The target was the small ribosomal subunit protein bS6 from Chloroflexota.

Target sequence: MRDYEVTVILKPDLEDETRKEILGRVEGWLAQDSGDEAELKANHWGLKILAYPIKKYTEGYYVYYEVSLNPAGISEIERNITYVDEILRHLVVRKDD

Starting binder sequence: SMSLRERFIEKVDAIFDQLPILFGLKSGRSKRAYDEARDALKKSDDAAERKAIIRKFVDVLVEEGLKKEDAKAFLATMDKVLQ

Folding the sequences together gives this model.
């Protein structure tokens, strides 16, 4: 188990309920791999102007997590996230001790 | 007041700060190419040289798996920044 930072950028025009549902799926994958109890906190950084347009979107909605994950499970988590059309980008970074 | 060079450097920094997440920079090769391009752009004051730096950077990232549509959108953005 290692500490990770997980960031996702969602489409900017999602309704609050849809965004909540999408994040619930991401949180489910993170929690299932970590063995952590369901105490993930979504840090909503909100809308940001993108450095370049993605699928013609000029903004993206940033959400950030700090979570302990098993390194062996990262590839599967990233694969699952990649299938979510409403997620424009993601990044998983291991924090150094 | 900011000089033209200072404004250019600020634009490069703002764009490059987002690239790790936008490009999904994973490999050491991608990260090294990122650092080299960022530094080289700031040191160059020639438009043709800057364009070559960007092309070399994008070529490395495409070899490392950057999707063509992201490469195209980034190149278009940088063309405007380098004008």
């Amino acid at each position: 188990m290692r500490d990770y930072e997980v960031t996702v950028i969602l489409k900017p025009d999602l309704e609050d309920e849809t965004r909540k549902e999408i994040l619930g799926r991401v949180e489910g994958w993170l929690a299932q791999d970590s063995g952590d109890e369901a105490e993930l906190k979504a840090n909503h950084w909100g809308l940001k102007i993108l450095a370049y347009p993605i699928k013609k979107y000029t903004e993206g909605y940033y959400v950030y997590y700090e979570v302990s994950l098993n390194p062996a499970g990262i590839s599967e988590i990233e694969r699952n996230i990649t299938y979510v059309d409403e997620i424009l980008r993601h990044l998983v970074v291991r924090k150094d001790d | 007041s900011m000089s033209l060079r200072e404004r250019f450097i600020e634009k490069v920094d703002a764009i490059f700060d987002q690239l790790p997440i936008l490009f999904g920079l994973k490999s050491g090769r991608s990260k090294r190419a990122y650092d080299e391009a960022r530094d080289a752009l700031k040191k160059s004051d020639d438009a043709a040289e800057r364009k070559a730096i960007i092309r070399k950077f994008v070529d490395v990232l495409v070899e490392e798996g950057l999707k063509k549509e992201d490469a195209k959108a980034f190149l278009a953005t940088m063309d405007k920044v380098l004008q």

Every structure and every verdict on binding here came from prediction, and none from measurement.

The first variant was Q18→E, in helix 1 of the binder. Q18 lay against the target's L50 and A51 and hydrogen-bonded to its Y62 and to the backbone of I49 and A51. Predicted binding was greatly reduced, and the variant could not be placed reliably on the target. Glutamate has nearly the shape of glutamine but cannot donate a hydrogen bond, and it probably put an unpaired charge beside backbone oxygens.

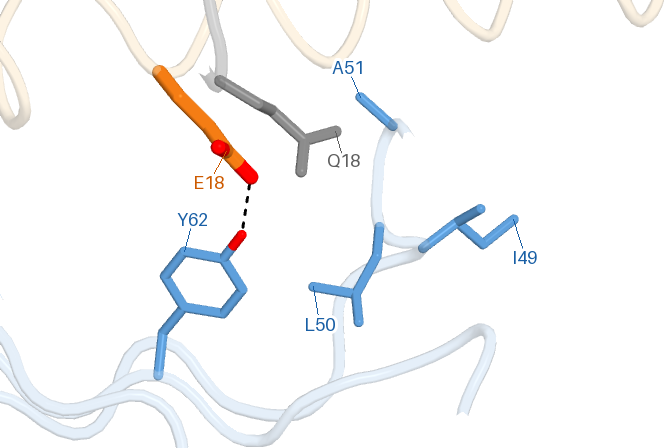
Q18→E is shown with the old side chain in gray, the new one in orange, and target residues I49, L50, A51 and Y62 in blue. Throughout, dashed lines are the polar contacts of just the one model drawn; the text goes by what most predictions agree on, which may be fewer bonds.

I21→L changed a helix 1 residue that rested on the target's strands, at T7, I9, H90 and L91. By the score this variant was far inferior, with no dependable binding position. Leucine is as large and as hydrophobic as isoleucine but branches one carbon farther out, so this patch appeared to be sensitive to shape.

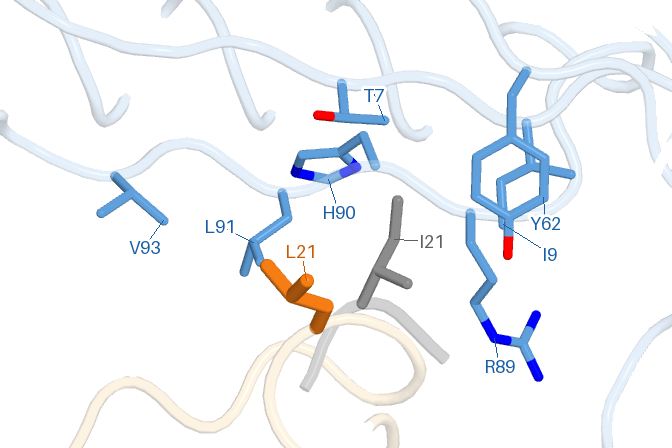
I21→L is overlaid on the earlier design's pose, near target T7, I9, Y62, H90 and L91.

In the binder's helix 4, D70→H replaced an aspartate that touched target Y52 and formed a salt bridge with target R89. The modelled interaction got much weaker, and the arrangement of the chains became uncertain. A mostly neutral histidine cannot balance arginine's charge, which was a likely cause.

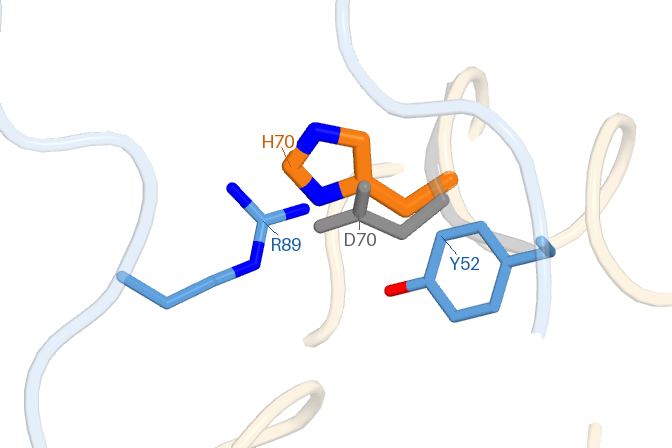
D70→H is superimposed on the earlier pose, with target Y52 and R89.

L19→E altered a helix 1 leucine that had no consistent contact with the target. The mutation was expected to hurt badly, and no trustworthy complex emerged. Lost contacts could not explain this, though a charge so near the target's A51 and Y52 may have been costly to bury.

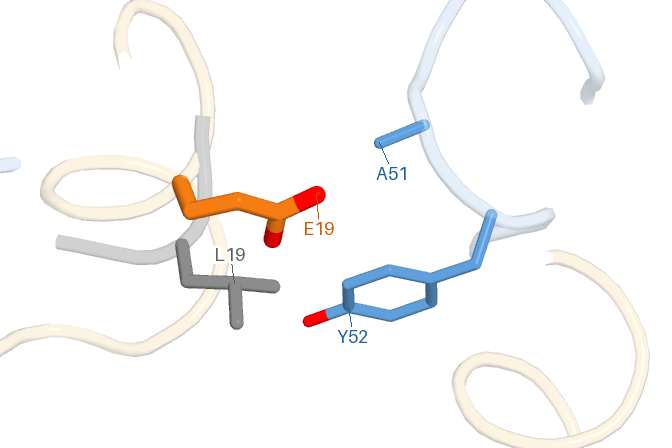
L19→E appears beside target A51 and Y52.

Next came L22→P. The binder's L22 nestled against target A51 and Y52, while its backbone hydrogen-bonded to Y52 and R89. Predicted binding fell sharply, leaving the docking unresolved. Proline offers less hydrophobic reach and has no backbone NH, so it may have both removed packing and distorted this part of helix 1.

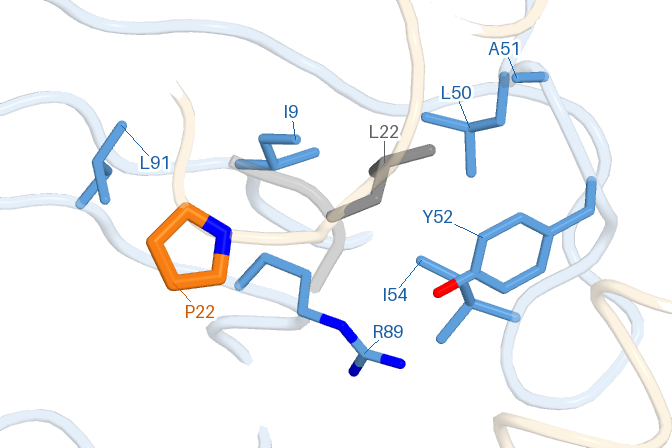
L22→P is laid over the earlier pose, among target residues including A51, Y52 and R89.

P20→Y/I21→T/F74→Q changed three binder positions together. P20 only grazed target L91, I21 covered the strand patch around T7 and I9, and F74, in helix 4, leaned on target Y52. The combination was far inferior by the score and had no settled placement. Two hydrophobic contacts had turned polar and a rigid proline had gone, but the blame could not be divided among them.

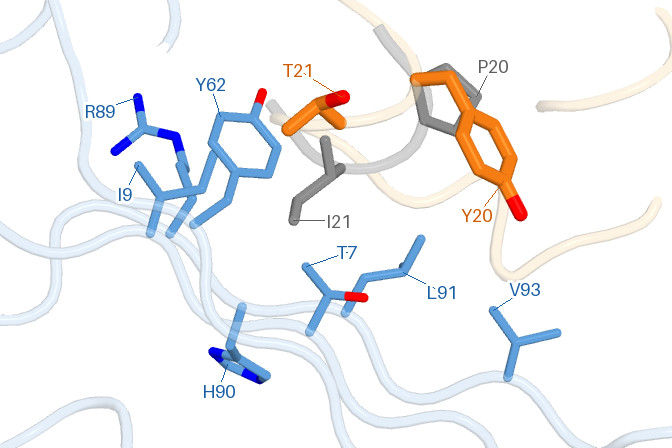
I21→T and P20→Y are set on the earlier pose, facing target T7, I9, H90 and L91.

In I15→T/I21→A/F23→Y, the original binder residues touched different spots on the target: I15 met A51, I21 the strand patch, and F23 the ring of Y52. The modelled interaction weakened greatly, and no convincing complex formed. Smaller side chains at 15 and 21 plausibly left hydrophobic surface uncovered, while the effect of the added hydroxyl at 23 could not be separated.

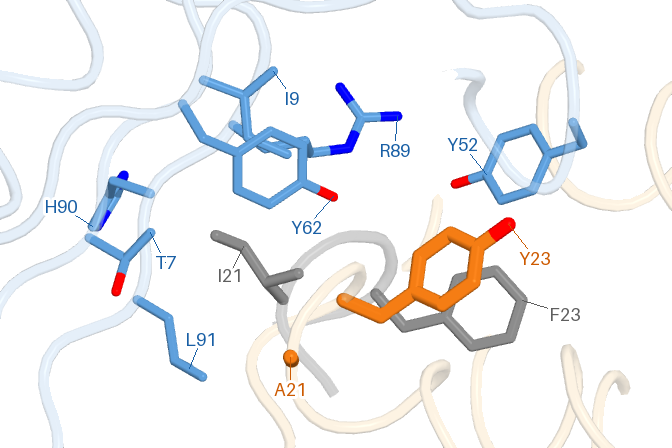
I21→A and F23→Y are overlaid on the earlier pose, with target T7, I9, Y52 and L91.

I15→F/I21→F/K26→H revisited the contacts with target A51 and the strand patch, and also replaced a binder loop lysine that formed a salt bridge with E78 in a target helix. The set was expected to hurt a great deal, and the binder's position was left in doubt. The rings may have been too bulky, and histidine would pair poorly with glutamate, but no single cause was established.

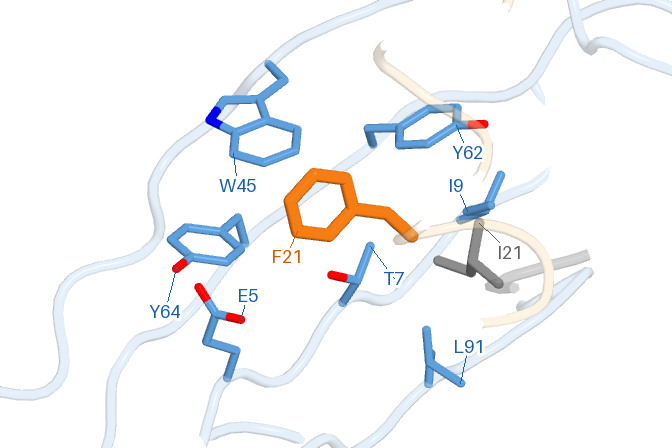
I21→F is drawn among target residues including T7, I9, W45, Y62 and L91.

I15→A, made alone, trimmed the binder side chain that lay against target A51. Predicted binding was severely reduced, with no reliable docking. Since the target offers only a methyl group here, the binder probably had to supply the bulk, although I15 may also have supported the binder's own fold.

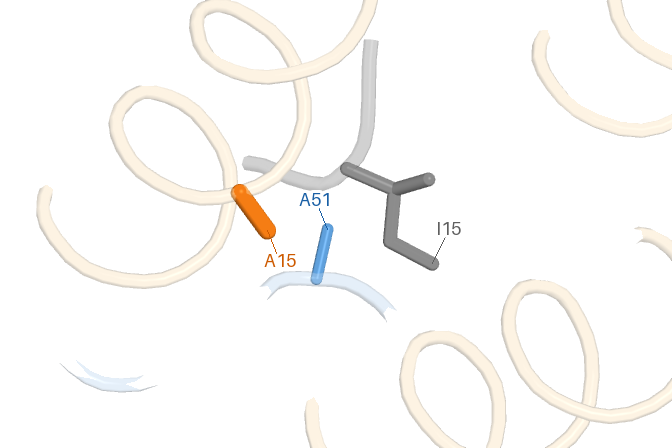
I15→A is shown opposite target A51.

D70→W returned to the binder aspartate next to target Y52 and R89. The score put this variant far below the best design so far, and its placement was unreliable. Tryptophan can in principle stack with tyrosine or arginine, but like histidine it lacks the negative charge that this site seemed to favor.

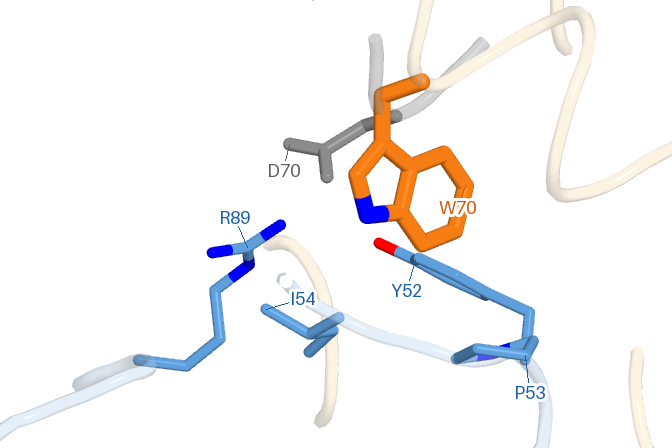
D70→W is superimposed on the earlier pose, near target Y52, P53, I54 and R89.

With L22→E, the binder leucine lying on target A51 and Y52 became an acid. The modelled interaction got far weaker and lost any well-defined geometry. Glutamate keeps an ordinary backbone, so this result and the proline one together suggested that the hydrophobic side chain itself mattered, even with the target's positive R89 nearby.

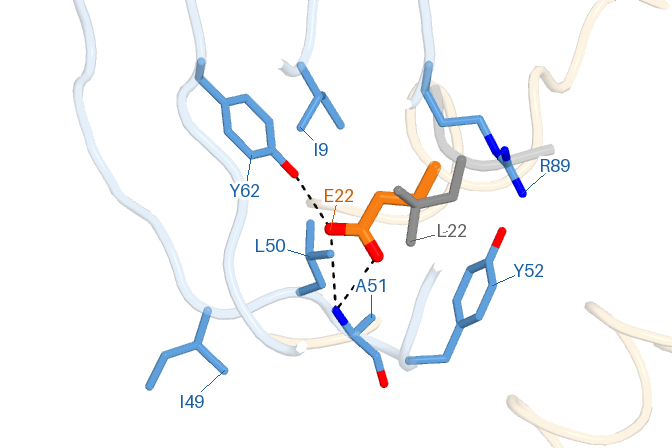
L22→E is surrounded by target residues including L50, A51, Y52 and R89.

P20→F isolated the binder proline that just brushed target L91. It was expected to hurt substantially, and no credible binding position was found. So slight a contact hardly explained the loss. Proline may have shaped helix 1 so as to present I21 and L22, or there may have been no room for a ring, and either would also fit the earlier variant with tyrosine here.

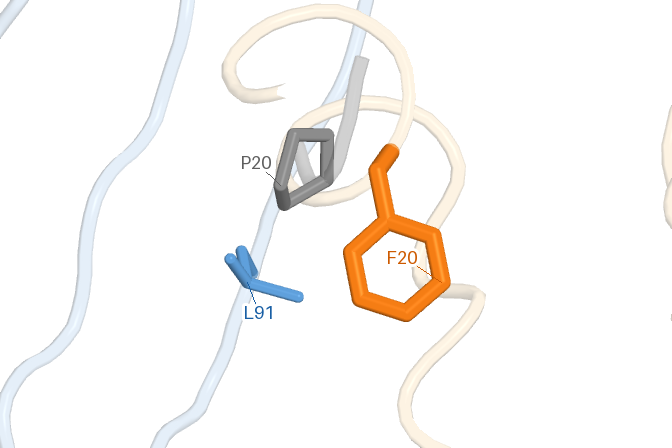
P20→F is laid over the earlier pose, beside target L91.

F74→L exchanged the helix 4 ring that touched target Y52 for an aliphatic side chain. Predicted binding dropped steeply, and the complex became uncertain. Hydrophobicity alone was apparently not enough. The ring may have been needed against the tyrosine, or for bracing the binder's helices against each other.

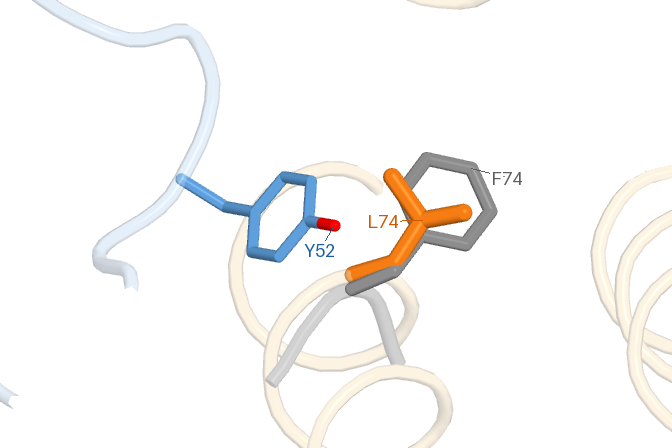
F74→L appears with target Y52.

I54→V removed a methyl group from the binder's own I54, in helix 3, which made no regular contact with the target. Predicted binding was improved, and this variant became the best design so far. V54 did not engage the target either, so the contacts gave no direct explanation, though a small adjustment within the binder was possible. In this model, binder D70 also hydrogen-bonded to target Y52, and binder F74 only skimmed that ring.

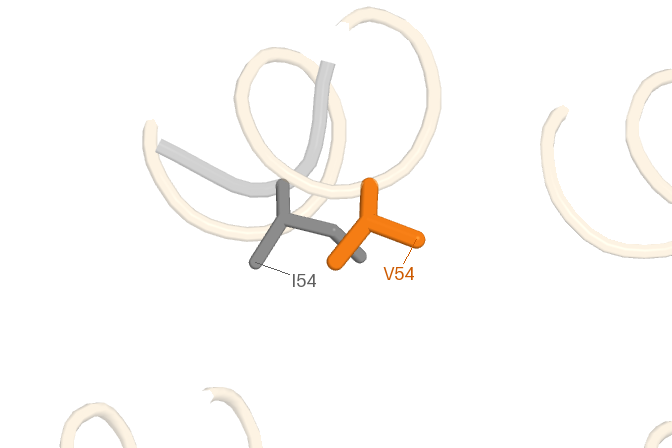
I54→V is shown in the binder, with no target residue close enough to draw.

On the V54 background came P20→Y/D70→M/F74→K. Binder P20 was at the edge of target L91, D70 held both Y52 and R89, and F74 lightly touched Y52. The variant was greatly inferior by the score and could not be docked with confidence. The salt bridge partner was gone and a positive charge had arrived near Y52, but each of these positions had already proved sensitive alone, so any could have been responsible.

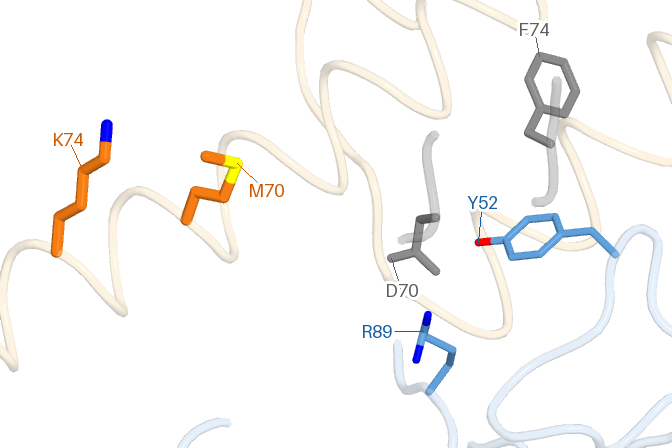
D70→M and F74→K are set on the earlier pose, with target Y52 and R89.

Q18→V, also with V54 retained, replaced the binder glutamine that hydrogen-bonded to target Y62 and the backbone of I49 and A51. The modelled interaction became much weaker, with no clear placement. Valine is short and has no polar group, so it probably left those partners unsatisfied. Along with the glutamate result, this pointed to a need for a neutral amide.

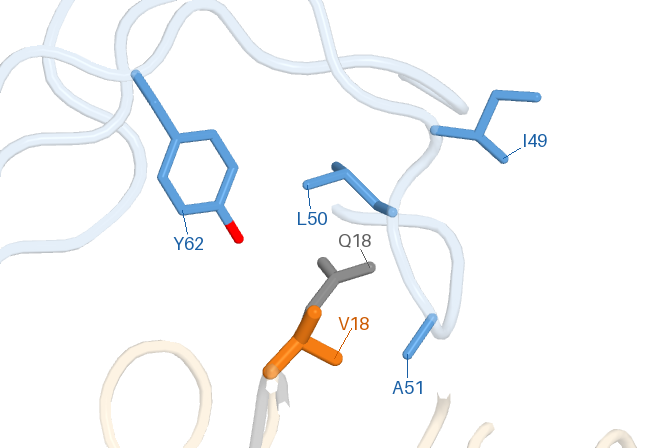
Q18→V is overlaid on the earlier pose, next to target I49, L50, A51 and Y62.

F23→M/K31→L/A73→S was likewise built on the V54 design. Binder F23 and A73 both touched target Y52, while K31, in helix 2, had no lasting target contact. The combination was expected to help, and it was carried forward as the best design so far. M23 and S73 both stayed against Y52, S73 added a hydrogen bond to the backbone of target P53, and L31 remained out of contact. Binder L19 now reached Y52 too, while D70 lost its hydrogen bond to it. A flexible methionine and a small hydroxyl may have fitted this loop better, but none of the mutations was tested alone.

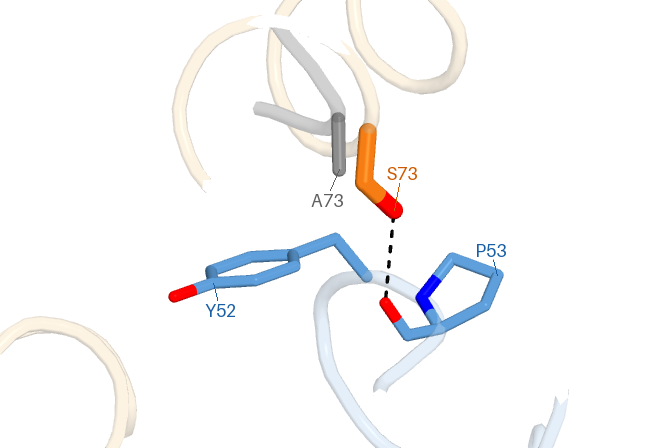
A73→S is shown beside target Y52 and P53.

From that design, Q18→N/I21→V/S73→N altered the binder's hydrogen bonds around target I49, A51 and Y62, its cover of the strand patch, and its new link to target P53. Predicted binding was reduced, though a defined complex remained. N18 merely touched Y62, without the glutamine's hydrogen bonds, V21 traded H90 for Y62, and N73 kept Y52 but lost the bond to P53.

Elsewhere, binder I15 left A51, L19 left Y52, and L22 lost its backbone bond to Y52. In exchange, binder L22 reached target I54, K26 met L91, and T77 hydrogen-bonded to the backbone of A51, but these did not compensate. The binder seemed to have shifted, perhaps because the shorter side chains at 18 and 21 still resembled the originals enough to dock but lacked their reach.

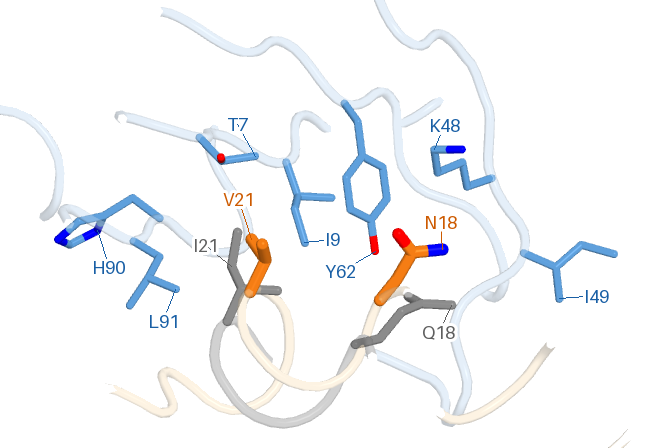
I21→V and Q18→N are drawn with target residues including T7, I9, I49, Y62 and L91.

I9→R, again made on the design carrying M23, L31, V54 and S73, changed the binder's own I9, a helix 1 residue with no persistent target contact. Predicted binding was essentially unchanged, and the mutation was not kept. R9 also stayed clear of the target, which probably explained why so different a side chain was tolerated.

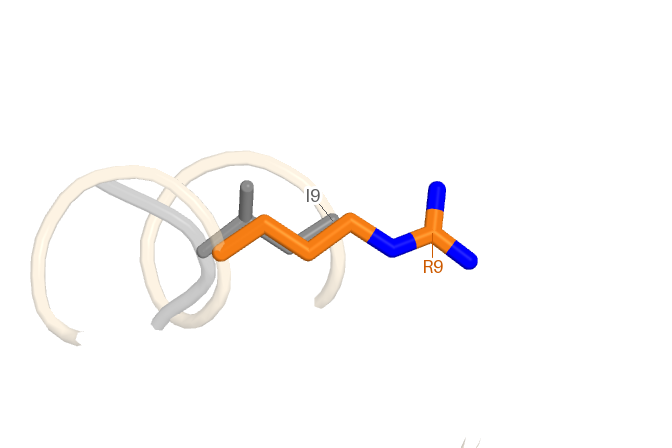
I9→R is shown in the binder, with no target residue within drawing range.

The best design overall therefore carried F23→M/K31→L/I54→V/A73→S. It was far superior to the start by the score, and its interface was predicted with confidence.

Final binder sequence: SMSLRERFIEKVDAIFDQLPILMGLKSGRSLRAYDEARDALKKSDDAAERKAIVRKFVDVLVEEGLKKEDAKSFLATMDKVLQ

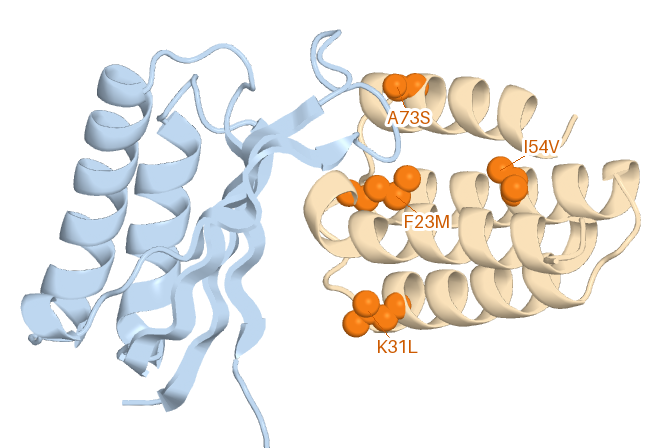
The whole final complex is shown with the target in pale blue, the binder in pale orange, and the side chains that differ from the start as orange spheres.

Taken together, the predictions favored a binder that surrounded the target's loop at A51 and Y52 while covering the neighboring strands. On the loop, that meant hydrophobic side chains at binder positions 15, 19, 22 and 23, and an aromatic ring at 74. Methionine at 23 and serine at 73, the latter bonding to the P53 backbone, belonged to the best design, although their separate value was unknown. On the strands, the preference was for isoleucine at 21, fitted to target T7, I9, H90 and L91, with proline kept beside it at 20.

The favored polar contacts were a glutamine at binder position 18, long enough to reach target Y62 and the backbone of I49 and A51, and an aspartate at 70 facing target R89. Binder K26 paired with target E78 in the best design but was never changed alone. The predictions argued against acids at 18, 19 or 22, proline at 22, aromatic rings at 20, trimming 15 to alanine, and giving up the charge at 70. Even conservative swaps at 21 and 74 were costly in the models, whereas a small change away from the interface, valine at binder position 54, improved predicted binding.